Side chain swaps in a minibinder against a fungal Cyanovirin-N domain

The target was a Cyanovirin-N domain-containing protein from Botryobasidium botryosum FD-172 SS1.

Target sequence: MSFVDSSRDVHLDLDSVVLRAACQNEDGEWNESAFYLNHVLGNINGEFQWGEEDFSSSASDVRLEGDVLYATLQRVDGSLHHDAQICLGDRIRNINGGLVYVRCY

Starting minibinder: DKQIEDLIKILQKSYKYKNRLVRYAIRAKEEGDSEKFEKAVEYIKTILQYISYTIKVIRELINQ

Computed backbone of the complex, before any changes:
Amino acid sequence: MSFVDSSRDVHLDLDSVVLRAACQNEDGEWNESAFYLNHVLGNINGEFQWGEEDFSSSASDVRLEGDVLYATLQRVDGSLHHDAQICLGDRIRNINGGLVYVRCY
Amino acid sequence: DKQIEDLIKILQKSYKYKNRLVRYAIRAKEEGDSEKFEKAVEYIKTILQYISYTIKVIRELINQ
Repeated sequence: MSFVDSSRDVHLDLDSVVLRAACQNEDGEWNESAFYLNHVLGNINGEFQWGEEDFSSSASDVRLEGDVLYATLQRVDGSLHHDAQICLGDRIRNINGGLVYVRCY
Repeated sequence: DKQIEDLIKILQKSYKYKNRLVRYAIRAKEEGDSEKFEKAVEYIKTILQYISYTIKVIRELINQ
């Protein structure tokens, strides 16, 4: 279940590449939450990679639609992977009103 | 000029990318993933070639 199913006002702050949302906690209250995507997401030769860092340093046209992050990612040879995408819901969860990164087993 | 300034910014970003690839290679080694490590080394070689090419273009523009 994606964090978007229990959150509202989900958006991306493009200047800092921060995922922001009002996430519902266990009491039904809406908590403002922020998550720095560059702490857990990288660009390795034009592909998004969980567990890496600073994807935005070699990216452009970054945008969020639902829980899917889109960007143009630079490859190591300078060529571009247009419309690269990754589902943030695969590793970002709402846990009691907070956005958290969870590793896959 | 503006064109040369833009190429210098590309160099700065490319060195940062190379540094991230080095960290990626180190993590692959720590995980014992030799296939990922060999790919990371190849990516590092490629970004260094891109850096060298960018420097060559700057030199050619200066000589115009």

All structures and changes in binding described here were predicted by computer, not measured in the lab.

The first trial was Y17L. Y17, on the binder's first helix, lay against the target's N43, S58, Q74, R75 and V76, with hydrogen bonds to N43 and the backbone of N45 and Q74. The prediction was that, if tested, Y17L should come out about level with the starting design, which stayed the running best. Leucine kept only the target's N43 and V76, but the binder's S14 gained a hydrogen bond to target Q74, and its R20 traded one to target S58 for a salt bridge with E53. Such adjustments may have offset the missing ring.

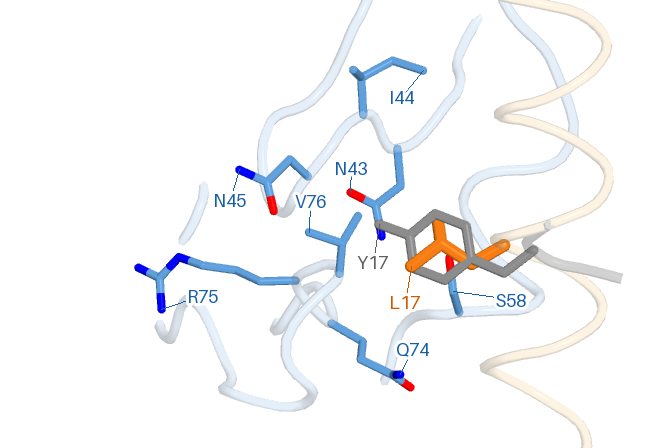
Y17L near target N43, S58, Q74 and V76, with the old side chain gray, the new one orange and target residues blue. In every panel, a dashed line is a polar contact in that particular model; the description keeps to bonds found in a majority of the models.

Trial 2 was R20N, one turn along the helix, where arginine rested against the target's D54 and hydrogen-bonded to S58. In the model, the swap appeared to boost binding, and it joined the running best. Asparagine formed a hydrogen bond to target D54, while the binder's R27 settled against target E52. A short amide may have suited this gap better than a long, flexible side chain, even with an acid opposite.

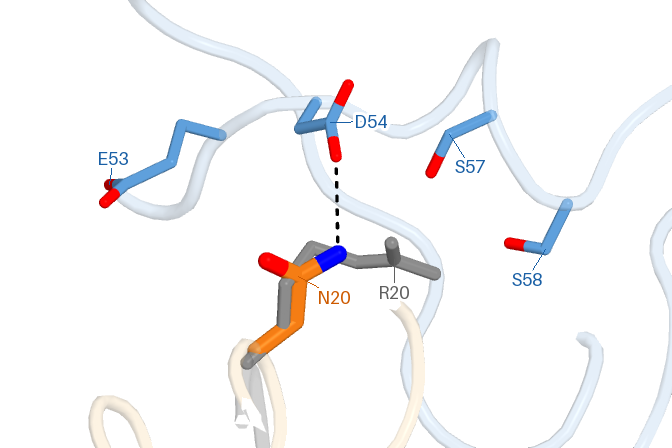
R20N beside target E53, D54, S57 and S58.

Trial 3, K13M, replaced a first-helix lysine that only grazed the target's S57. With methionine built in, the target was expected to find the binder an essentially unchanged partner, so K13 stayed. Methionine lay against target S57 and S58, but covering two small polar residues probably offered little hydrophobic reward.

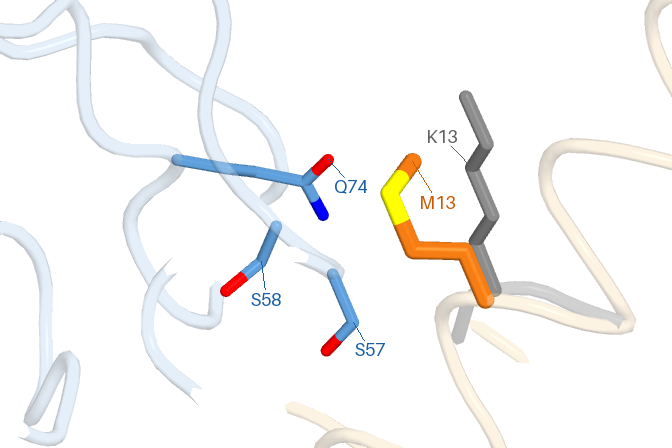
K13M with target S57, S58 and Q74.

Trial 4 was Y17P. The tyrosine still touched the target's S58, Q74, R75 and V76 and bonded to the backbone of N45 and Q74. Put to the test, this variant was predicted to finish far behind the running best. Proline reached only target S58, and the binder's N20 lost its bond to target D54. Proline lacks the backbone hydrogen that a helix relies on, so it may have distorted the helix as well as shrinking the contact.

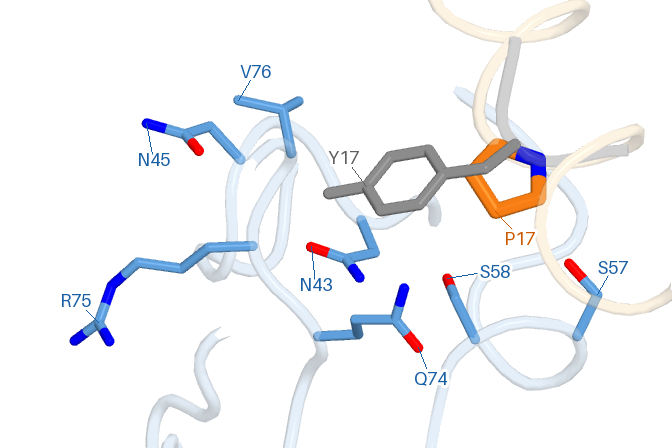
Y17P among target N45, S58, Q74, R75 and V76.

Trial 5 moved to the second helix with I47E, where isoleucine sat against the target's V76. By the calculation, the swap appeared to compromise binding severely and was dropped. The binder could not be placed reliably, leaving no new contacts to read. A likely cause was the cost of pulling a charged group out of water to face a valine, which offers it no polar partner.

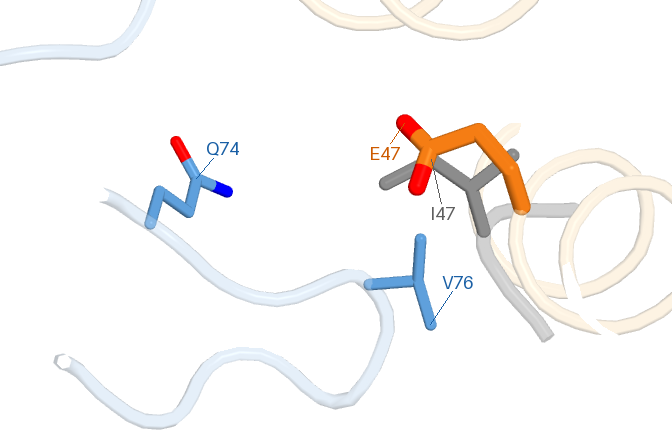
I47E with target Q74 and V76.

Trial 6, Y24K, changed a first-helix tyrosine that leaned on the target's I44 and E52. The target was predicted to find this version a far looser partner, and Y24 stayed. Lysine made no consistent contact, and the binder took up a different pose. Its charge might have paired with target E52, but a thin, mobile chain seemed a poor substitute for a broad ring.

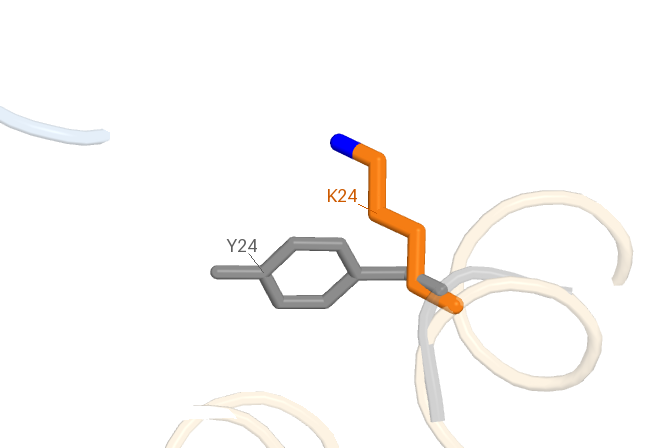
Y24K, with the old binder laid onto the new pose and no target residue near enough to draw.

Trial 7 was R27F, toward the end of the first helix. The arginine lay along the target's E52 and formed salt bridges with both E52 and E53. If tested, the variant would be expected to trail the running best by a wide margin, and it was not kept. Phenylalanine merely brushed target G51 and E52. The salt bridges were gone, though that need not have been the cause: a bulky, rigid ring may itself have fitted badly beside this acidic loop.

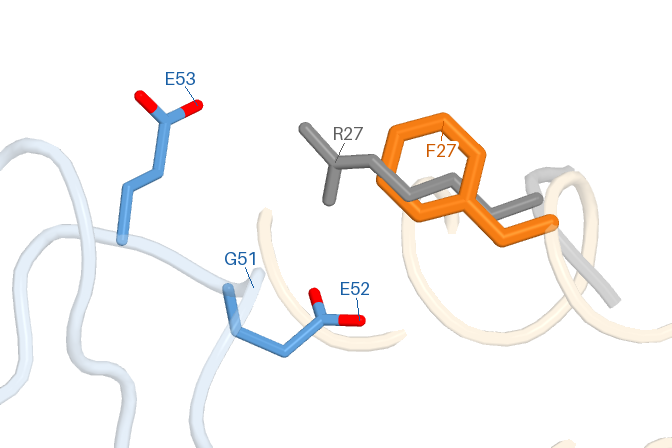
R27F beside target G51, E52 and E53.

Trial 8 combined Y17R+N20Q. The tyrosine covered the target's S58 and the stretch from Q74 to V76, while the asparagine bonded to target D54. As modelled, the pair appeared to weaken binding greatly, and neither swap was carried forward. Arginine touched target S58 and bonded to the backbone of Q74 and R75. Glutamine left target D54 for I44 and the backbone of E53. These new bonds apparently did not repay what was lost, although the blame could not be divided between the swaps.

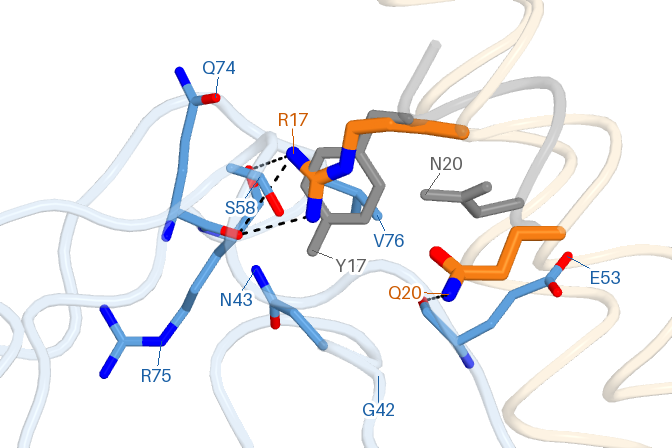
Y17R+N20Q with target E53, S58, Q74, R75 and V76.

Trial 9 was K16R, at a first-helix lysine with no lasting hold on the target. With arginine there, the target was expected to find the binder a tighter partner, and this became the running best, with R20N still in place. The new side chain made a salt bridge with target D54 and rested on S57. Since the charge was unchanged, the gain probably came from arginine's longer reach and its flat tip, well shaped for pairing with a carboxylate.

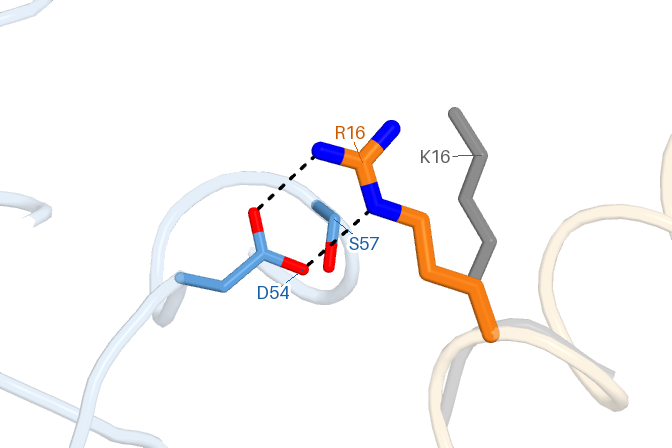
K16R next to target D54 and S57.

Trial 10 was I10T+Y17I, both on the first helix. I10 had no regular partner, whereas Y17 touched the target's S58, Q74, R75 and V76 and bonded to its backbone. The pair was predicted to come out ahead of the running best in a test, and both swaps were kept. Threonine only skimmed target Q74, and isoleucine lay against S58 and Q74. The binder's K13 now met target S58 and its S14 bonded to target Q74, although its L21 eased off target V76. A smaller residue at 17 may have let this part of the helix settle in, but neither swap was tried alone.

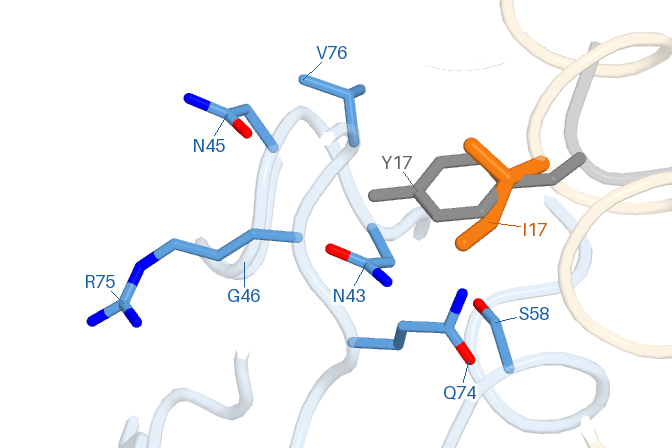
Y17I near target N45, S58, Q74, R75 and V76.

Trial 11, Y24R, returned to the tyrosine resting on the target's I44 and E52. In the prediction, the swap appeared to damage binding badly, so it was discarded. Arginine kept both contacts and even added a salt bridge with target E52, so the contacts alone did not explain the result. Taken with Y24K, it suggested that this site preferred an aromatic ring to a positive charge.

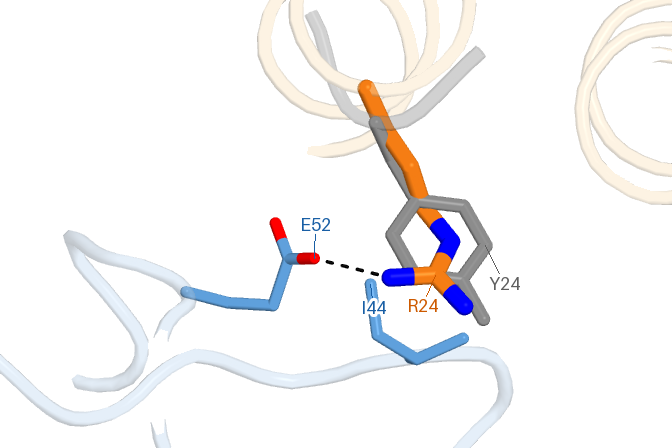
Y24R with target I44 and E52.

Trial 12 was K13H+L21Q, again on the first helix. The lysine lay against the target's S58, and the leucine lightly touched target I44 and V76. The target was computed to find this binder a much looser partner, and both swaps were left behind. No trustworthy pose emerged. Glutamine may have brought an unwelcome polar group to a hydrophobic patch, but the histidine could also have contributed.

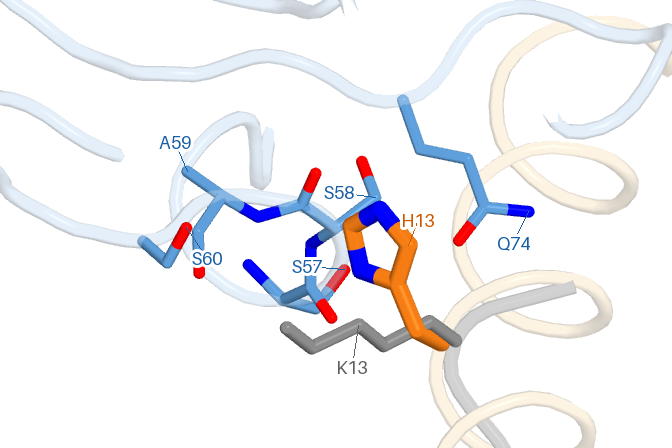
K13H near target S57, S58 and Q74, with the variant laid onto the earlier design's pose.

Trial 13, R27L, replaced the arginine that bridged to the target's E52 and E53. If tested, it would be expected to finish roughly even with the running best, which kept R27. Leucine found no stable contact with the target, so the salt bridges looked dispensable, at least in this design. That made the phenylalanine ring the likelier problem in R27F, though the binder had changed between the two trials.

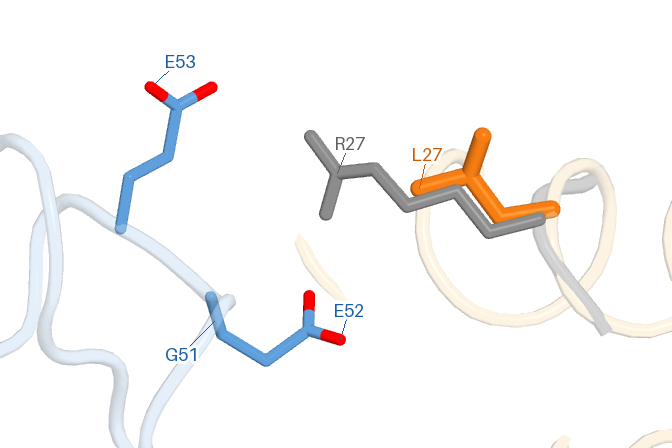
R27L beside target G51, E52 and E53.

Trial 14 was T10V+I17D. The threonine just reached the target's Q74, and the isoleucine sat against target S58 and Q74. According to the model, the pair appeared to compromise binding heavily and was not adopted. The binder's placement was too uncertain to assign contacts. Aspartate was the more plausible culprit, since it put a charge where uncharged side chains had packed, but its effect was not separated from the valine's.

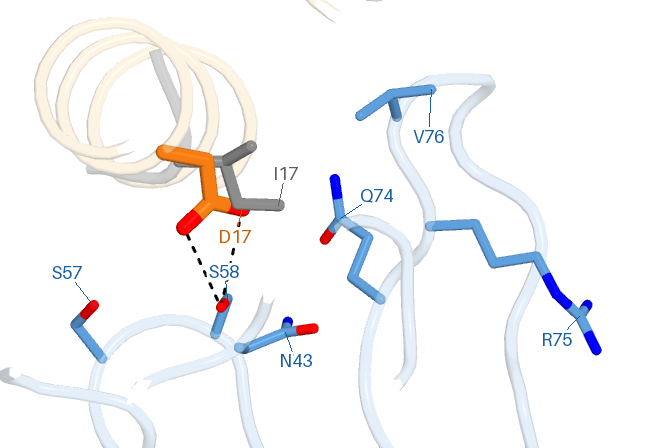
I17D among target N43, S58, Q74 and V76.

Trial 15, Y43I, altered a second-helix tyrosine that spanned the target's I44, N45 and V76. With this swap engineered in, the target was predicted to find the binder a far weaker partner, so Y43 remained. Isoleucine held on to target V76 alone. Being hydrophobic was apparently not enough, as the shorter, branched chain lacked the reach to cover target I44 and N45.

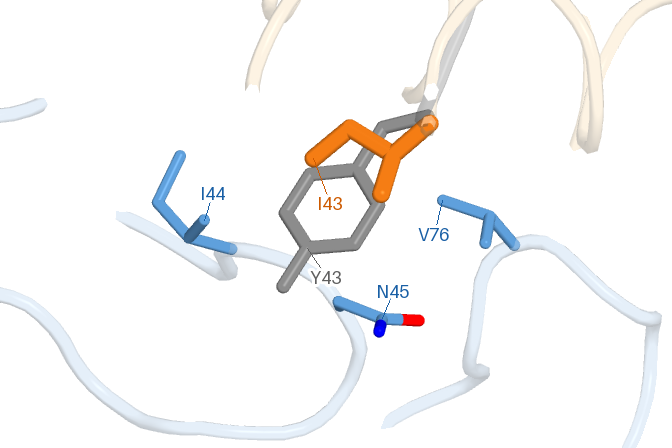
Y43I with target I44, N45 and V76.

Trial 16 was Y24F, removing just the hydroxyl from the ring that touched the target's I44 and E52. A test would be expected to put it about level with the running best, and the tyrosine was retained. Phenylalanine preserved both contacts. Set beside the lysine and arginine results, this pointed to the ring as the useful part of the residue.

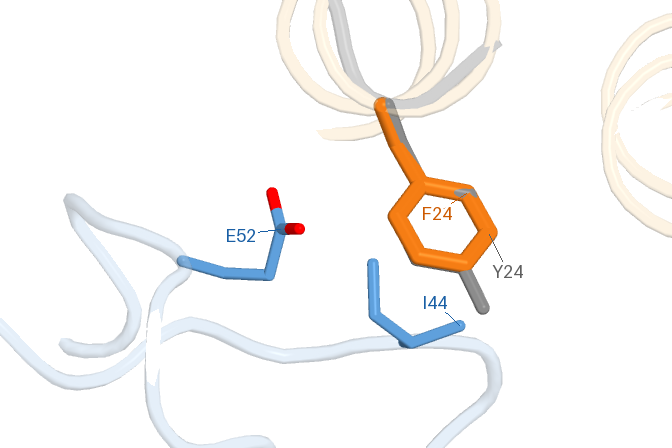
Y24F next to target I44 and E52.

Trial 17 made one swap on each helix, K13R+I47L. The lysine touched the target's S58, and the isoleucine touched target V76. The pair appeared to be neutral for predicted binding, and the running best stood. Arginine reached target Q74 as well as S58, leucine stayed on V76, and the binder's T10 gained hydrogen bonds to target Q74. Leucine probably preserved the hydrophobic contact that glutamate could not, while the extra contacts brought no evident net gain.

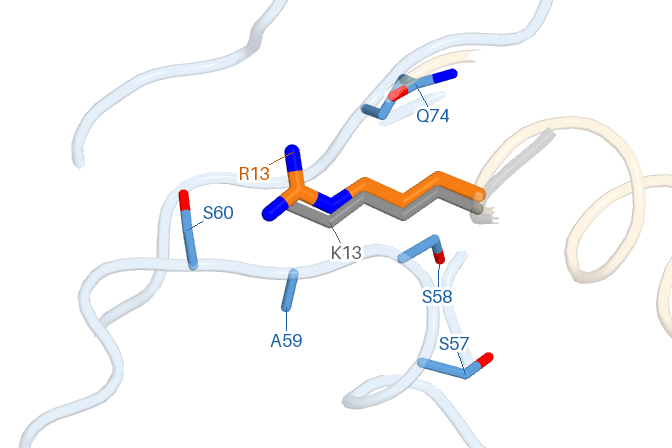
K13R near target S57, S58 and Q74.

The best design overall came from trial 10 and carried I10T+K16R+Y17I+R20N. It was predicted to bind far better than the starting design, and its interface was modelled with confidence.

Final minibinder: DKQIEDLIKTLQKSYRIKNNLVRYAIRAKEEGDSEKFEKAVEYIKTILQYISYTIKVIRELINQ

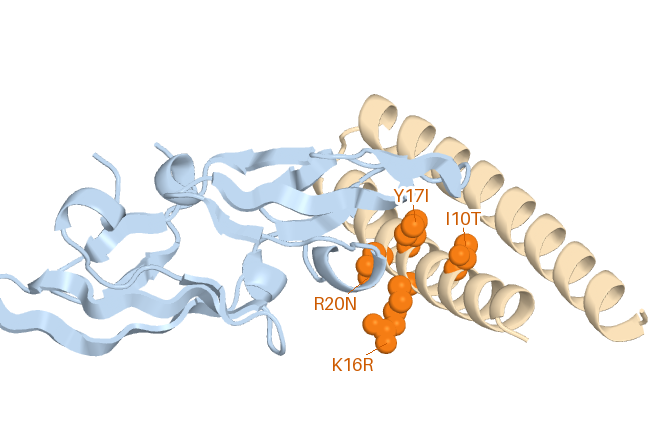
The whole final complex, with the target pale blue, the binder pale orange and side chains that differ from the start as orange spheres.

For this target, the predictions favored a hydrophobic center over its I44 and V76. On the binder, that meant an aromatic ring at 24, either tyrosine or phenylalanine, the long reach of tyrosine at 43, and isoleucine or probably leucine at 47. The binder's T46 and Y50 extended this surface to target D77 and G78, but were never varied.

Around that center, the favored binder met target D54 with asparagine at 20 and target S57 with arginine at 16, whose salt bridge to D54 did not persist in the final model. Position 17 accepted tyrosine or leucine, and the best design paired isoleucine there with threonine at 10, while its S14 bonded to target Q74. The binder's R23 and R27 paired with the target's acidic loop, though leucine served about as well at 27, as methionine did at 13.

The predictions argued against proline at binder position 17, a positive charge at 24, phenylalanine at 27, a short branched chain at 43 and an acid at 47. Less certainly, because they came only in double swaps, they also disfavored either charge at 17, glutamine at 20 or 21, and histidine at 13. Fitting polar side chains to the target's D54 and S57 improved predicted binding, while every design that brought charge into the hydrophobic center fared far worse.